# Substitutions in a helical minibinder against a DUF59 domain

An arginine, with a long greasy stem and a charged tip, stands beside a largely hydrophobic patch on this target, a DUF59 domain-containing protein from Chloroflexota. All structures and binding effects here were computed, not measured.

Target sequence: MDRDQLQKDVIKRLQSVIDPETGVDIVRMRLIQDITIDDEGNICYVFKPSSPLCPIAVPLALSIMRAISEVPGIMRQKIEVKEYSQAEALTELLQNLFKI

Starting binder, 88 residues: PISIVEKLLEAKNGSASEQAEKRKELLEELMDQFLKDSKKAKKYKKKIAREFEEFIKNKGNSSESVEELFHMMLHKLFKIYVELKEQN

Co-folded model of the target and the binder:
């Protein structure tokens, strides 16, 4: 597996995810950070909403998760939310979605 | 068993009516997982389901509007989840 190519594919796919409040893709806005991918196609990454009180954090996180799941070679995801007022609760909820 | 992510992908297919039905089913599954079986949680589940059906009836004429309504209901579910978690 070419992990560098897979990471580039993930970033390209994430560029299609647009923040509806700004009209700018989330990669340019730096909402996704610390991407790591292992040899089995497991991806870990950090989602930093645009503000601590972002009103669209949940639907935006789900759009990100869907976009990443569509990248060939990605098998499992682990999202962590940071710099958000309910970061721990949202991280827990989103990570439970992957366990099913 | 199909993961929630796979169900999200499947919910994009079909007519707006078919997408709304799949989004409703996914919402119900998420409520069962995150709100549990408490008496208070059952009240919230009924409220969320009723609100989703009402919004779909009034505004669910396209796949885009169905997705927007689904995201709004997920946000409400999250707020309730946080509220119930804080009461533990």
């Amino acid at each position: 597996m070419d992990r560098d190519q897979l990471q580039k594919d993930v970033i390209k796919r994430l560029q299609s995810v647009i923040d509806p409040e700004t009209g700018v893709d989330i990669v340019r806005m730096r909402l996704i950070q610390d991407i790591t991918i292992d040899d089995e196609g497991n991806i870990c990454y950090v989602f930093k909403p645009s503000s601590p009180l972002c009103p669209i954090a949940v639907p935006l996180a789900l759009s990100i998760m869907r976009a990443i799941s569509e990248v060939p070679g990605i098998m499992r995801q682990k999202i962590e939310v940071k710099e958000y007022s309910q970061a721990e609760a949202l991280t827990e909820l989103l990570q439970n979605l992957f366990k099913i | 068993p199909i993961s929630i992510v796979e169900k999200l992908l499947e919910a994009k297919n079909g007519s707006a009516s078919e997408q709304a039905e799949k989004r409703k089913e996914l919402l119900e599954e998420l409520m069962d997982q995150f709100l549990k079986d408490s008496k208070k949680a059952k009240k919230y589940k009924k409220k969320i389901a009723r609100e989703f059906e009402e919004f779909i009836k009034n505004k669910g004429n396209s796949s885009e509007s169905v997705e927007e309504l689904f995201h709004m209901m997920l946000h409400k579910l999250f707020k309730i989840y946080v509220e119930l978690k804080e009461q533990n």

That arginine is the target's R66. Binder helix 1 lay against R66, E70, L97 and F98, helix 2 reached L93 and L97, and helix 4 ran from P59 to E92. Each variant was compared with the reference, the best design so far, initially the starting binder. Substituted residues are always the binder's, and the partners they touch are the target's.

## H75I

H75, in helix 4, only grazed P55 and V58. The variant's interface was predicted to bind about as well, so the reference stayed. Isoleucine packed on P59, apparently too small an addition to matter.

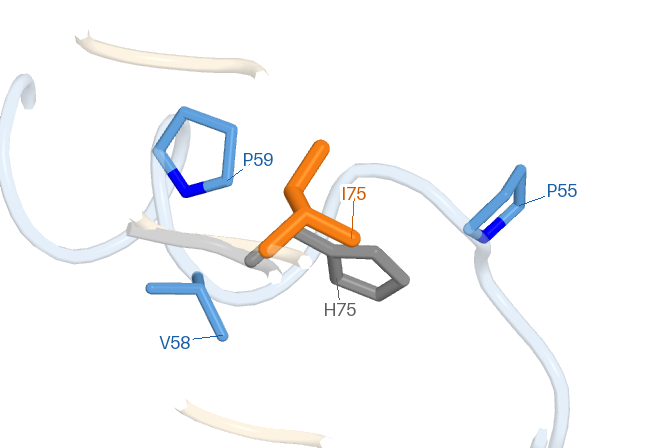
H75I near target P55, V58 and P59, with the old side chain gray, the new one orange and target residues blue. The close-ups each come from a single predicted structure, whose polar contacts are dashed; the text goes by what most predictions agree on, which may be fewer bonds.

## K85N

K85, near the end of helix 4, formed a salt bridge with E92. Predicted recognition of the target was poorer, and no reliable binding mode emerged. Short, neutral asparagine cannot make that ion pair, which probably helped anchor the helix.

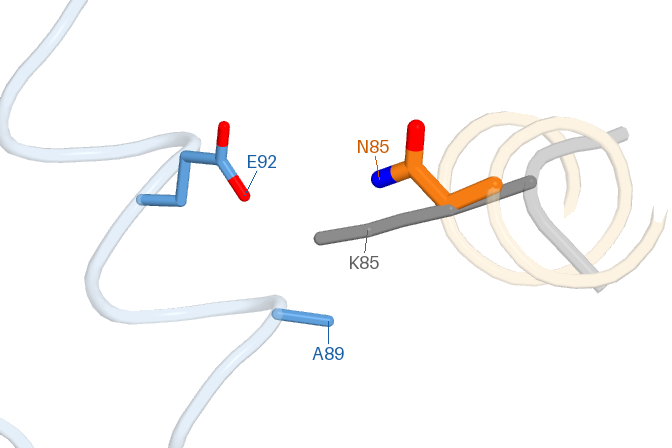
K85N beside target A89 and E92.

## L30Q and E67R

L30 in helix 2 packed on L97, and E67 in helix 4 paired with R66. Computed affinity turned out lower, with the placement uncertain. Either a polar group against leucine or a positive charge facing R66 could have been responsible.

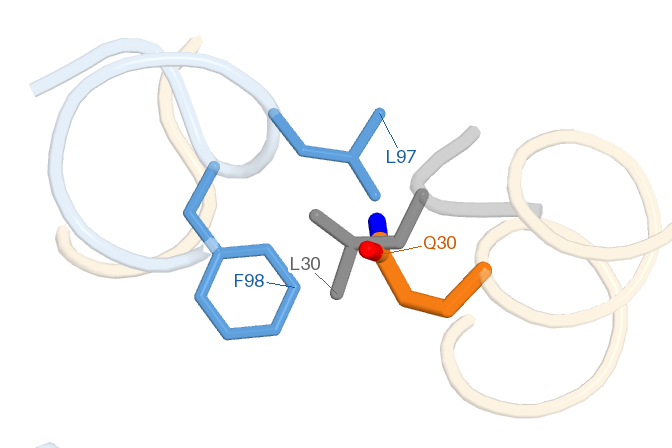
L30Q with target L97 and F98.

## E67Y and Y81Q

This pair replaced the same partner of R66, along with the helix 4 tyrosine resting on L93. Applied to the reference, it disfavored modelled binding and left no dependable pose. Losing the salt bridge, the aromatic cover over L93, or both may explain it.

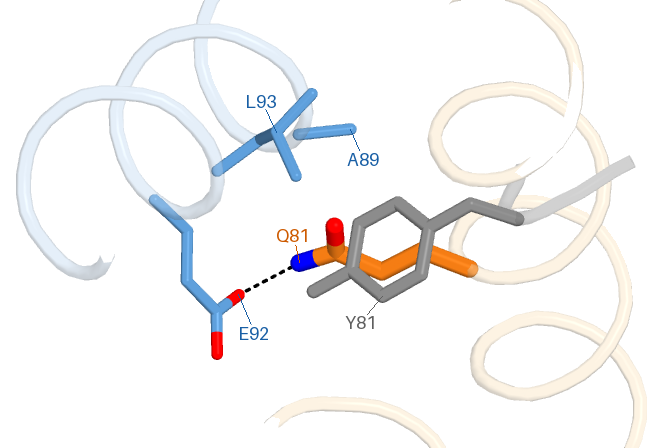
Y81Q near target A89, E92 and L93.

## H71L, F78I and V82N

Along helix 4, H71 touched P59, V82 touched Q86, and F78 sat among V58, Y84, Q86, A89, L90 and L93. With these substitutions, the binder was predicted to underperform the reference. It could not be placed reliably. I suspect isoleucine underfilled the phenylalanine's pocket, though that change was not isolated.

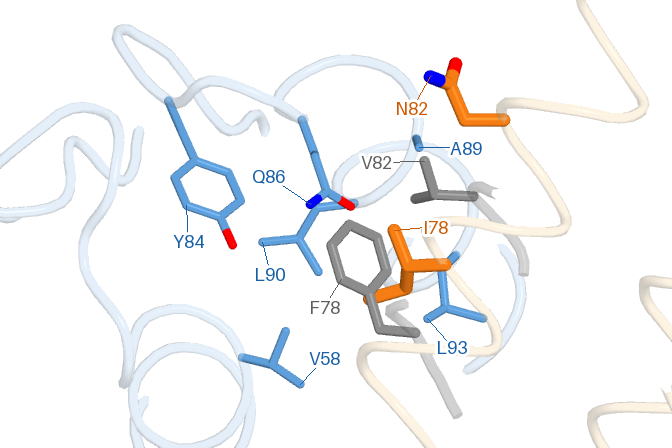
F78I and V82N with target V58, Y84, Q86, A89, L90 and L93.

## L74A and V82A

L74, also in helix 4, packed on L62, while V82 met Q86. The modelled interface bound worse, and its geometry was unresolved. Both alanines removed nonpolar bulk, plausibly leaving gaps.

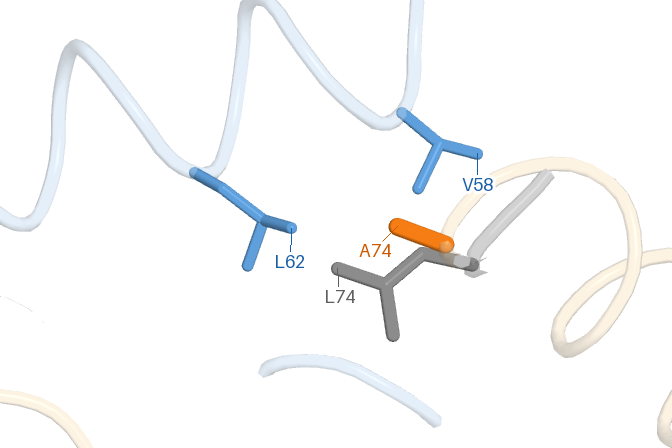
L74A beside target V58 and L62.

## I2L, I4Y and K85F

I2, in the N-terminal loop, brushed I100; I4 in helix 1 packed on L97; K85 paired with E92. Recognition was computed to be poorer, without a trustworthy pose. The lost charge echoed K85N, although a bulky tyrosine at position 4 may also have hurt.

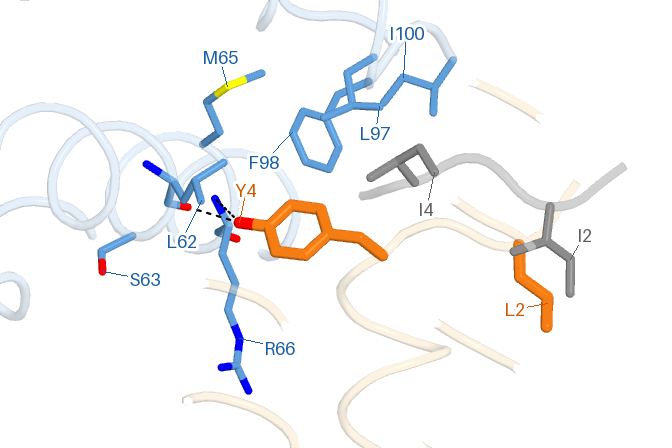
I4Y and I2L with target L62, S63, M65, R66, L97, F98 and I100.

## V5I, K12Q and F78H

In helix 1, V5 touched F98 and K12 lay against the like-charged R66, while F78 occupied its pocket. Predicted affinity came out lower, and the docking was uncertain. Polar histidine may have suited that mostly greasy pocket poorly, but the substitutions cannot be separated.

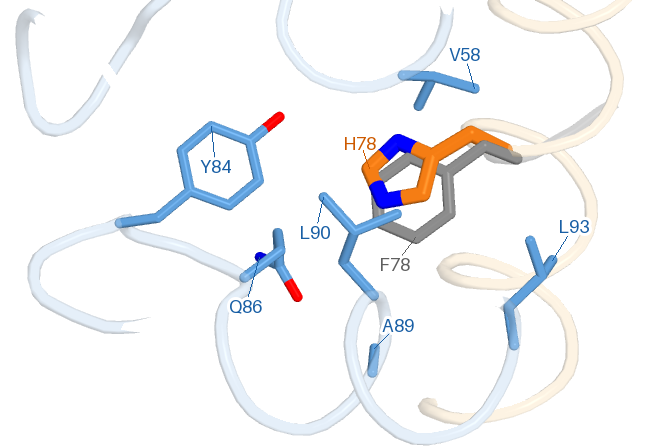
F78H, laid onto the earlier design's pose, among target V58, Y84, Q86, A89, L90 and L93.

## V5M and L9V

V5 reached only F98, and L9, a turn further along, packed on R66 and E70. Together the substitutions favored predicted binding, and this variant became the reference. M5 kept F98 and added M65 and S69, while V9 retained only E70. Long, flexible methionine probably filled space that valine could not reach, though neither change was tried alone.

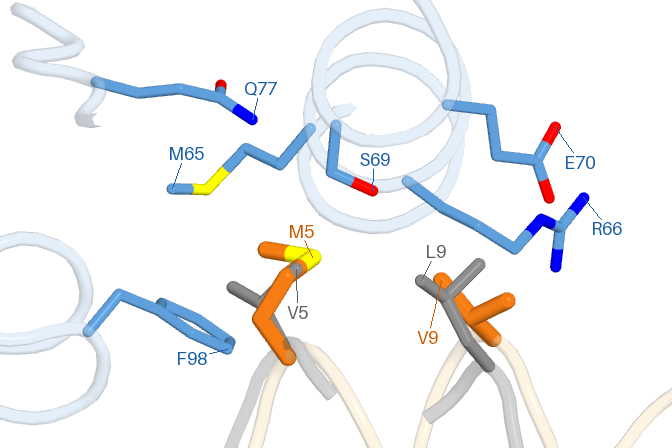
V5M and L9V with target M65, R66, S69, E70, Q77 and F98.

## I4V and L8E

I4 now packed on L97 and F98, and its helix 1 neighbor L8 on L62 and R66. With this pair in place, the binder fell short of the reference in the prediction. E8 gained a salt bridge to R66 but lost L62, and V4 lost F98. The V9 contact with E70 and the Q33 contact with L97 also went. The ion pair seemingly could not repay the lost packing.

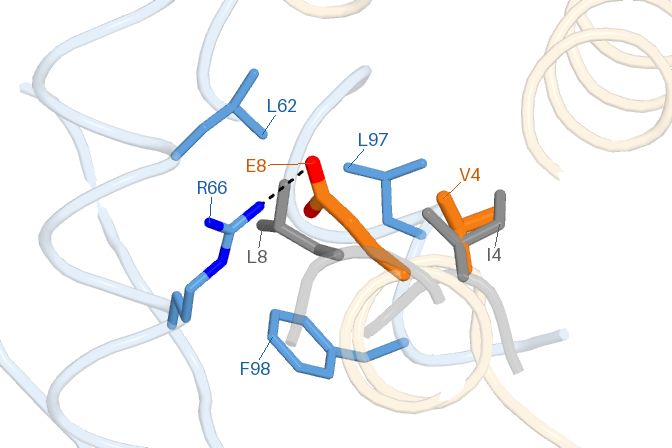
L8E and I4V with target L62, R66, L97 and F98.

## F34A

F34, in helix 2, packed on L93 and L97. The variant's interface was predicted to bind far better, making it the new reference. Alanine hardly reached either leucine, and Q33 loosened from L97, but F78 picked up Y84 and Y81 gained a hydrogen bond to E92. The large ring may have kept helix 4 from seating properly.

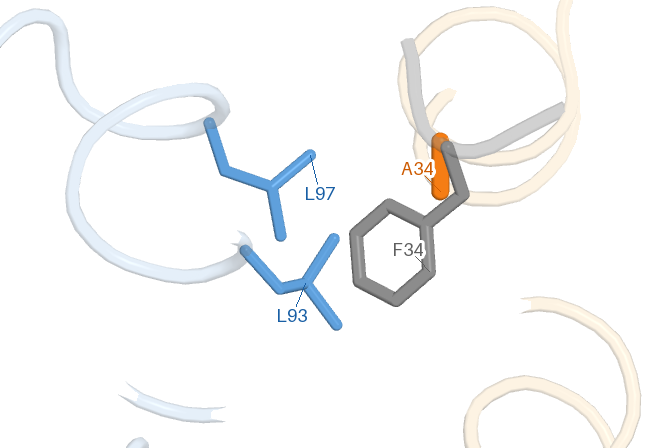
F34A opposite target L93 and L97.

## Q33R, H71N and Y81F

Q33 in helix 2 skimmed L97, H71 touched P59, and Y81 packed on A89 and L93 while hydrogen-bonding to E92. Modelled recognition stayed essentially intact, and the reference was kept. R33 hydrogen-bonded to the L97 backbone and packed on L97 and the like-charged K99. N71 still met P59, and F81 kept the ring packing without the hydrogen bond. K85 gained A89, while I4 lost L97. The tyrosine hydroxyl looked dispensable here, although opposing effects may have cancelled.

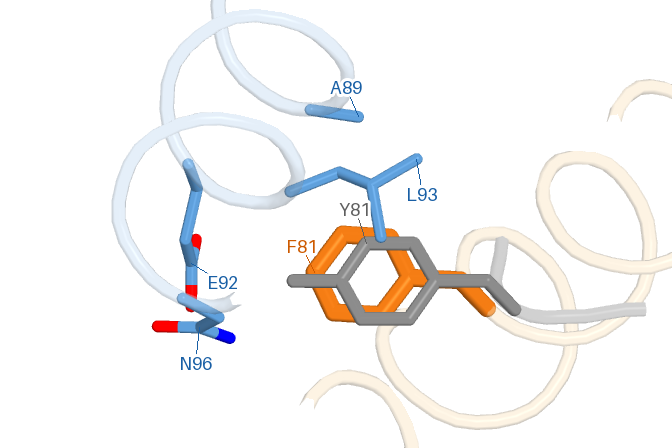
Y81F with target A89, E92, L93 and N96.

## Q33R

Here the glutamine skimming L97 was replaced on its own. Expected affinity turned out lower. Arginine again packed on L97 and hydrogen-bonded to its backbone, so the contacts did not explain the decline.

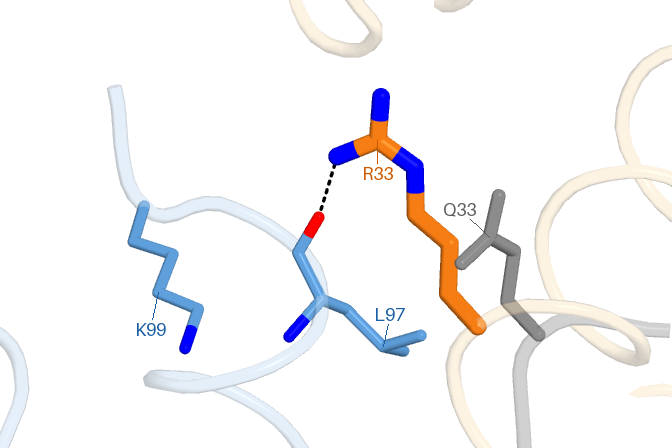
Q33R near target L97 and K99.

## L8W and H71A

L8 lay on L62 and R66, and H71 on P59. Applied to the reference, the pair strongly disfavored computed binding. Both new residues kept those partners, and E67 formed a salt bridge with R66, but I4 lost L97 and L74 lost P59. Tryptophan may have wedged the surfaces apart, or alanine may have given too little support.

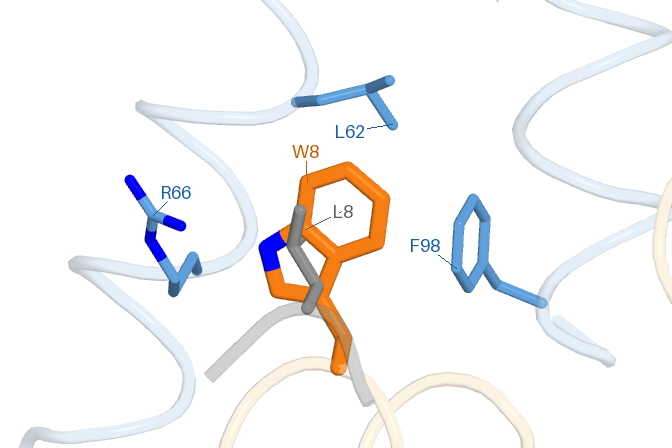
L8W with target L62, R66 and F98.

## I4L, K12L and H75I

I4 packed on L97 and F98, K12 still lay against R66, and H75 now packed on P55 and hydrogen-bonded to its backbone. With all three in place, the binder was predicted to outbind the reference and replaced it. L4 kept both partners, L12 packed on R66, and I75 only brushed P55 and P59. Removing charge repulsion while still covering the arginine is an attractive explanation, but K12L was never isolated.

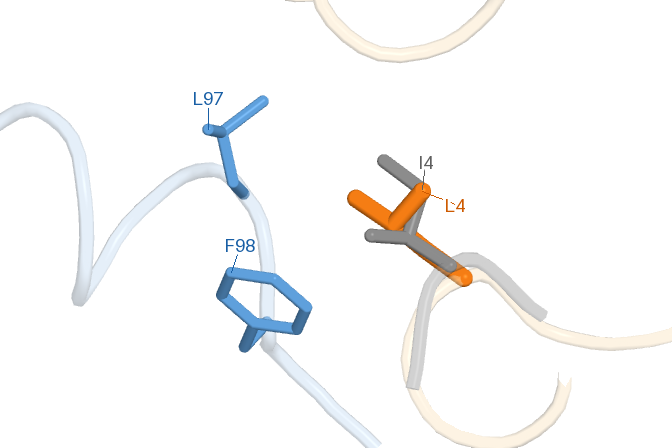
I4L against target L97 and F98.

## R23Y, L69A and H71N

R23 in helix 2 and L69 in helix 4 had no lasting target contacts, while H71 touched P59. The modelled interface bound far worse. Y23 reached L62, N71 kept P59, and A69 made no steady contact. The binder shifted, with M5 losing S69, L8 losing R66 and Y81 losing A89. Since H71N had appeared in a neutral variant, an intruding tyrosine or weakened packing within the binder seemed likelier causes.

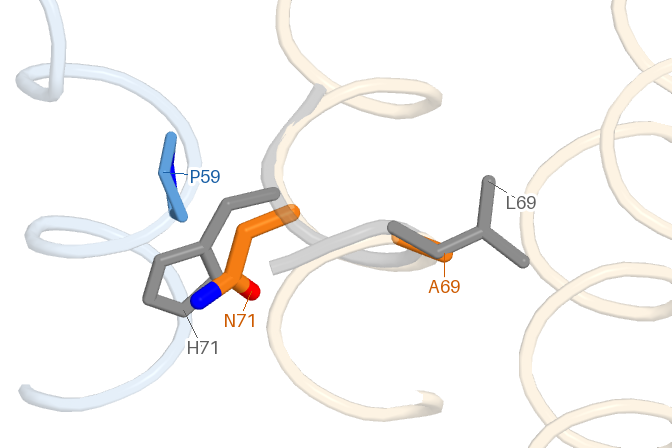
H71N and L69A, with target P59.

## F78Y

F78 was nestled among V58, Q86, A89, L90 and L93. Predicted recognition was far poorer, and no credible pose remained. The only addition was a hydroxyl, which suggests the pocket lacked room or a hydrogen-bond partner for it.

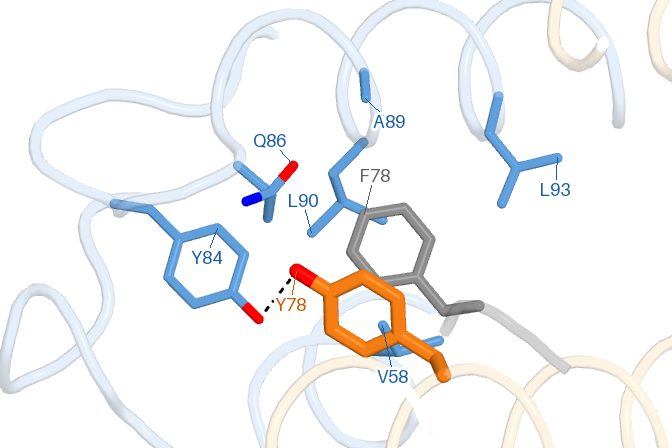
F78Y among target V58, Y84, Q86, A89, L90 and L93.

## The final design

The best design carried I4L, V5M, L9V, K12L, F34A and H75I. It was predicted to bind far better than the starting binder, with a confidently modelled interface.

Final sequence: PISLMEKLVEALNGSASEQAEKRKELLEELMDQALKDSKKAKKYKKKIAREFEEFIKNKGNSSESVEELFHMMLIKLFKIYVELKEQN

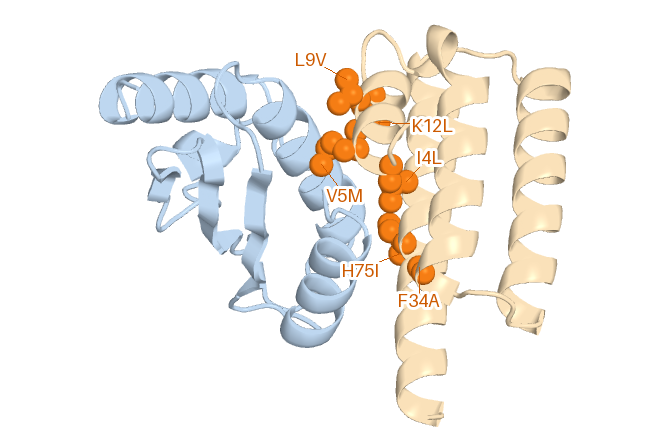
The final complex, with the target pale blue, the binder pale orange and side chains that differ from the start as orange spheres.

## What this target wants

On binder helix 4, the predictions favor phenylalanine at 78, in the pocket around the target's V58, A89, L90 and L93, and lysine at 85, facing E92. Single substitutions support both. Combined changes more tentatively support leucine at 74 against P59 and L62, valine at 82 against Q86, and an aromatic ring at 81 over L93.

On helix 1, they favor aliphatic side chains: leucine at 4 and 8, methionine at 5 reaching M65, S69 and F98, and V9 and L12 against R66. In the best model, that arginine was covered by nonpolar packing and had no salt bridge to the binder. Helix 2 did best with L30 on L97 and a small residue at 34.

The predictions argue against a hydroxyl at 78, losing the charge at 85, phenylalanine at 34, arginine alone at 33 and, less certainly, glutamate or tryptophan at 8. An added hydrogen bond or salt bridge did not guarantee better predicted binding.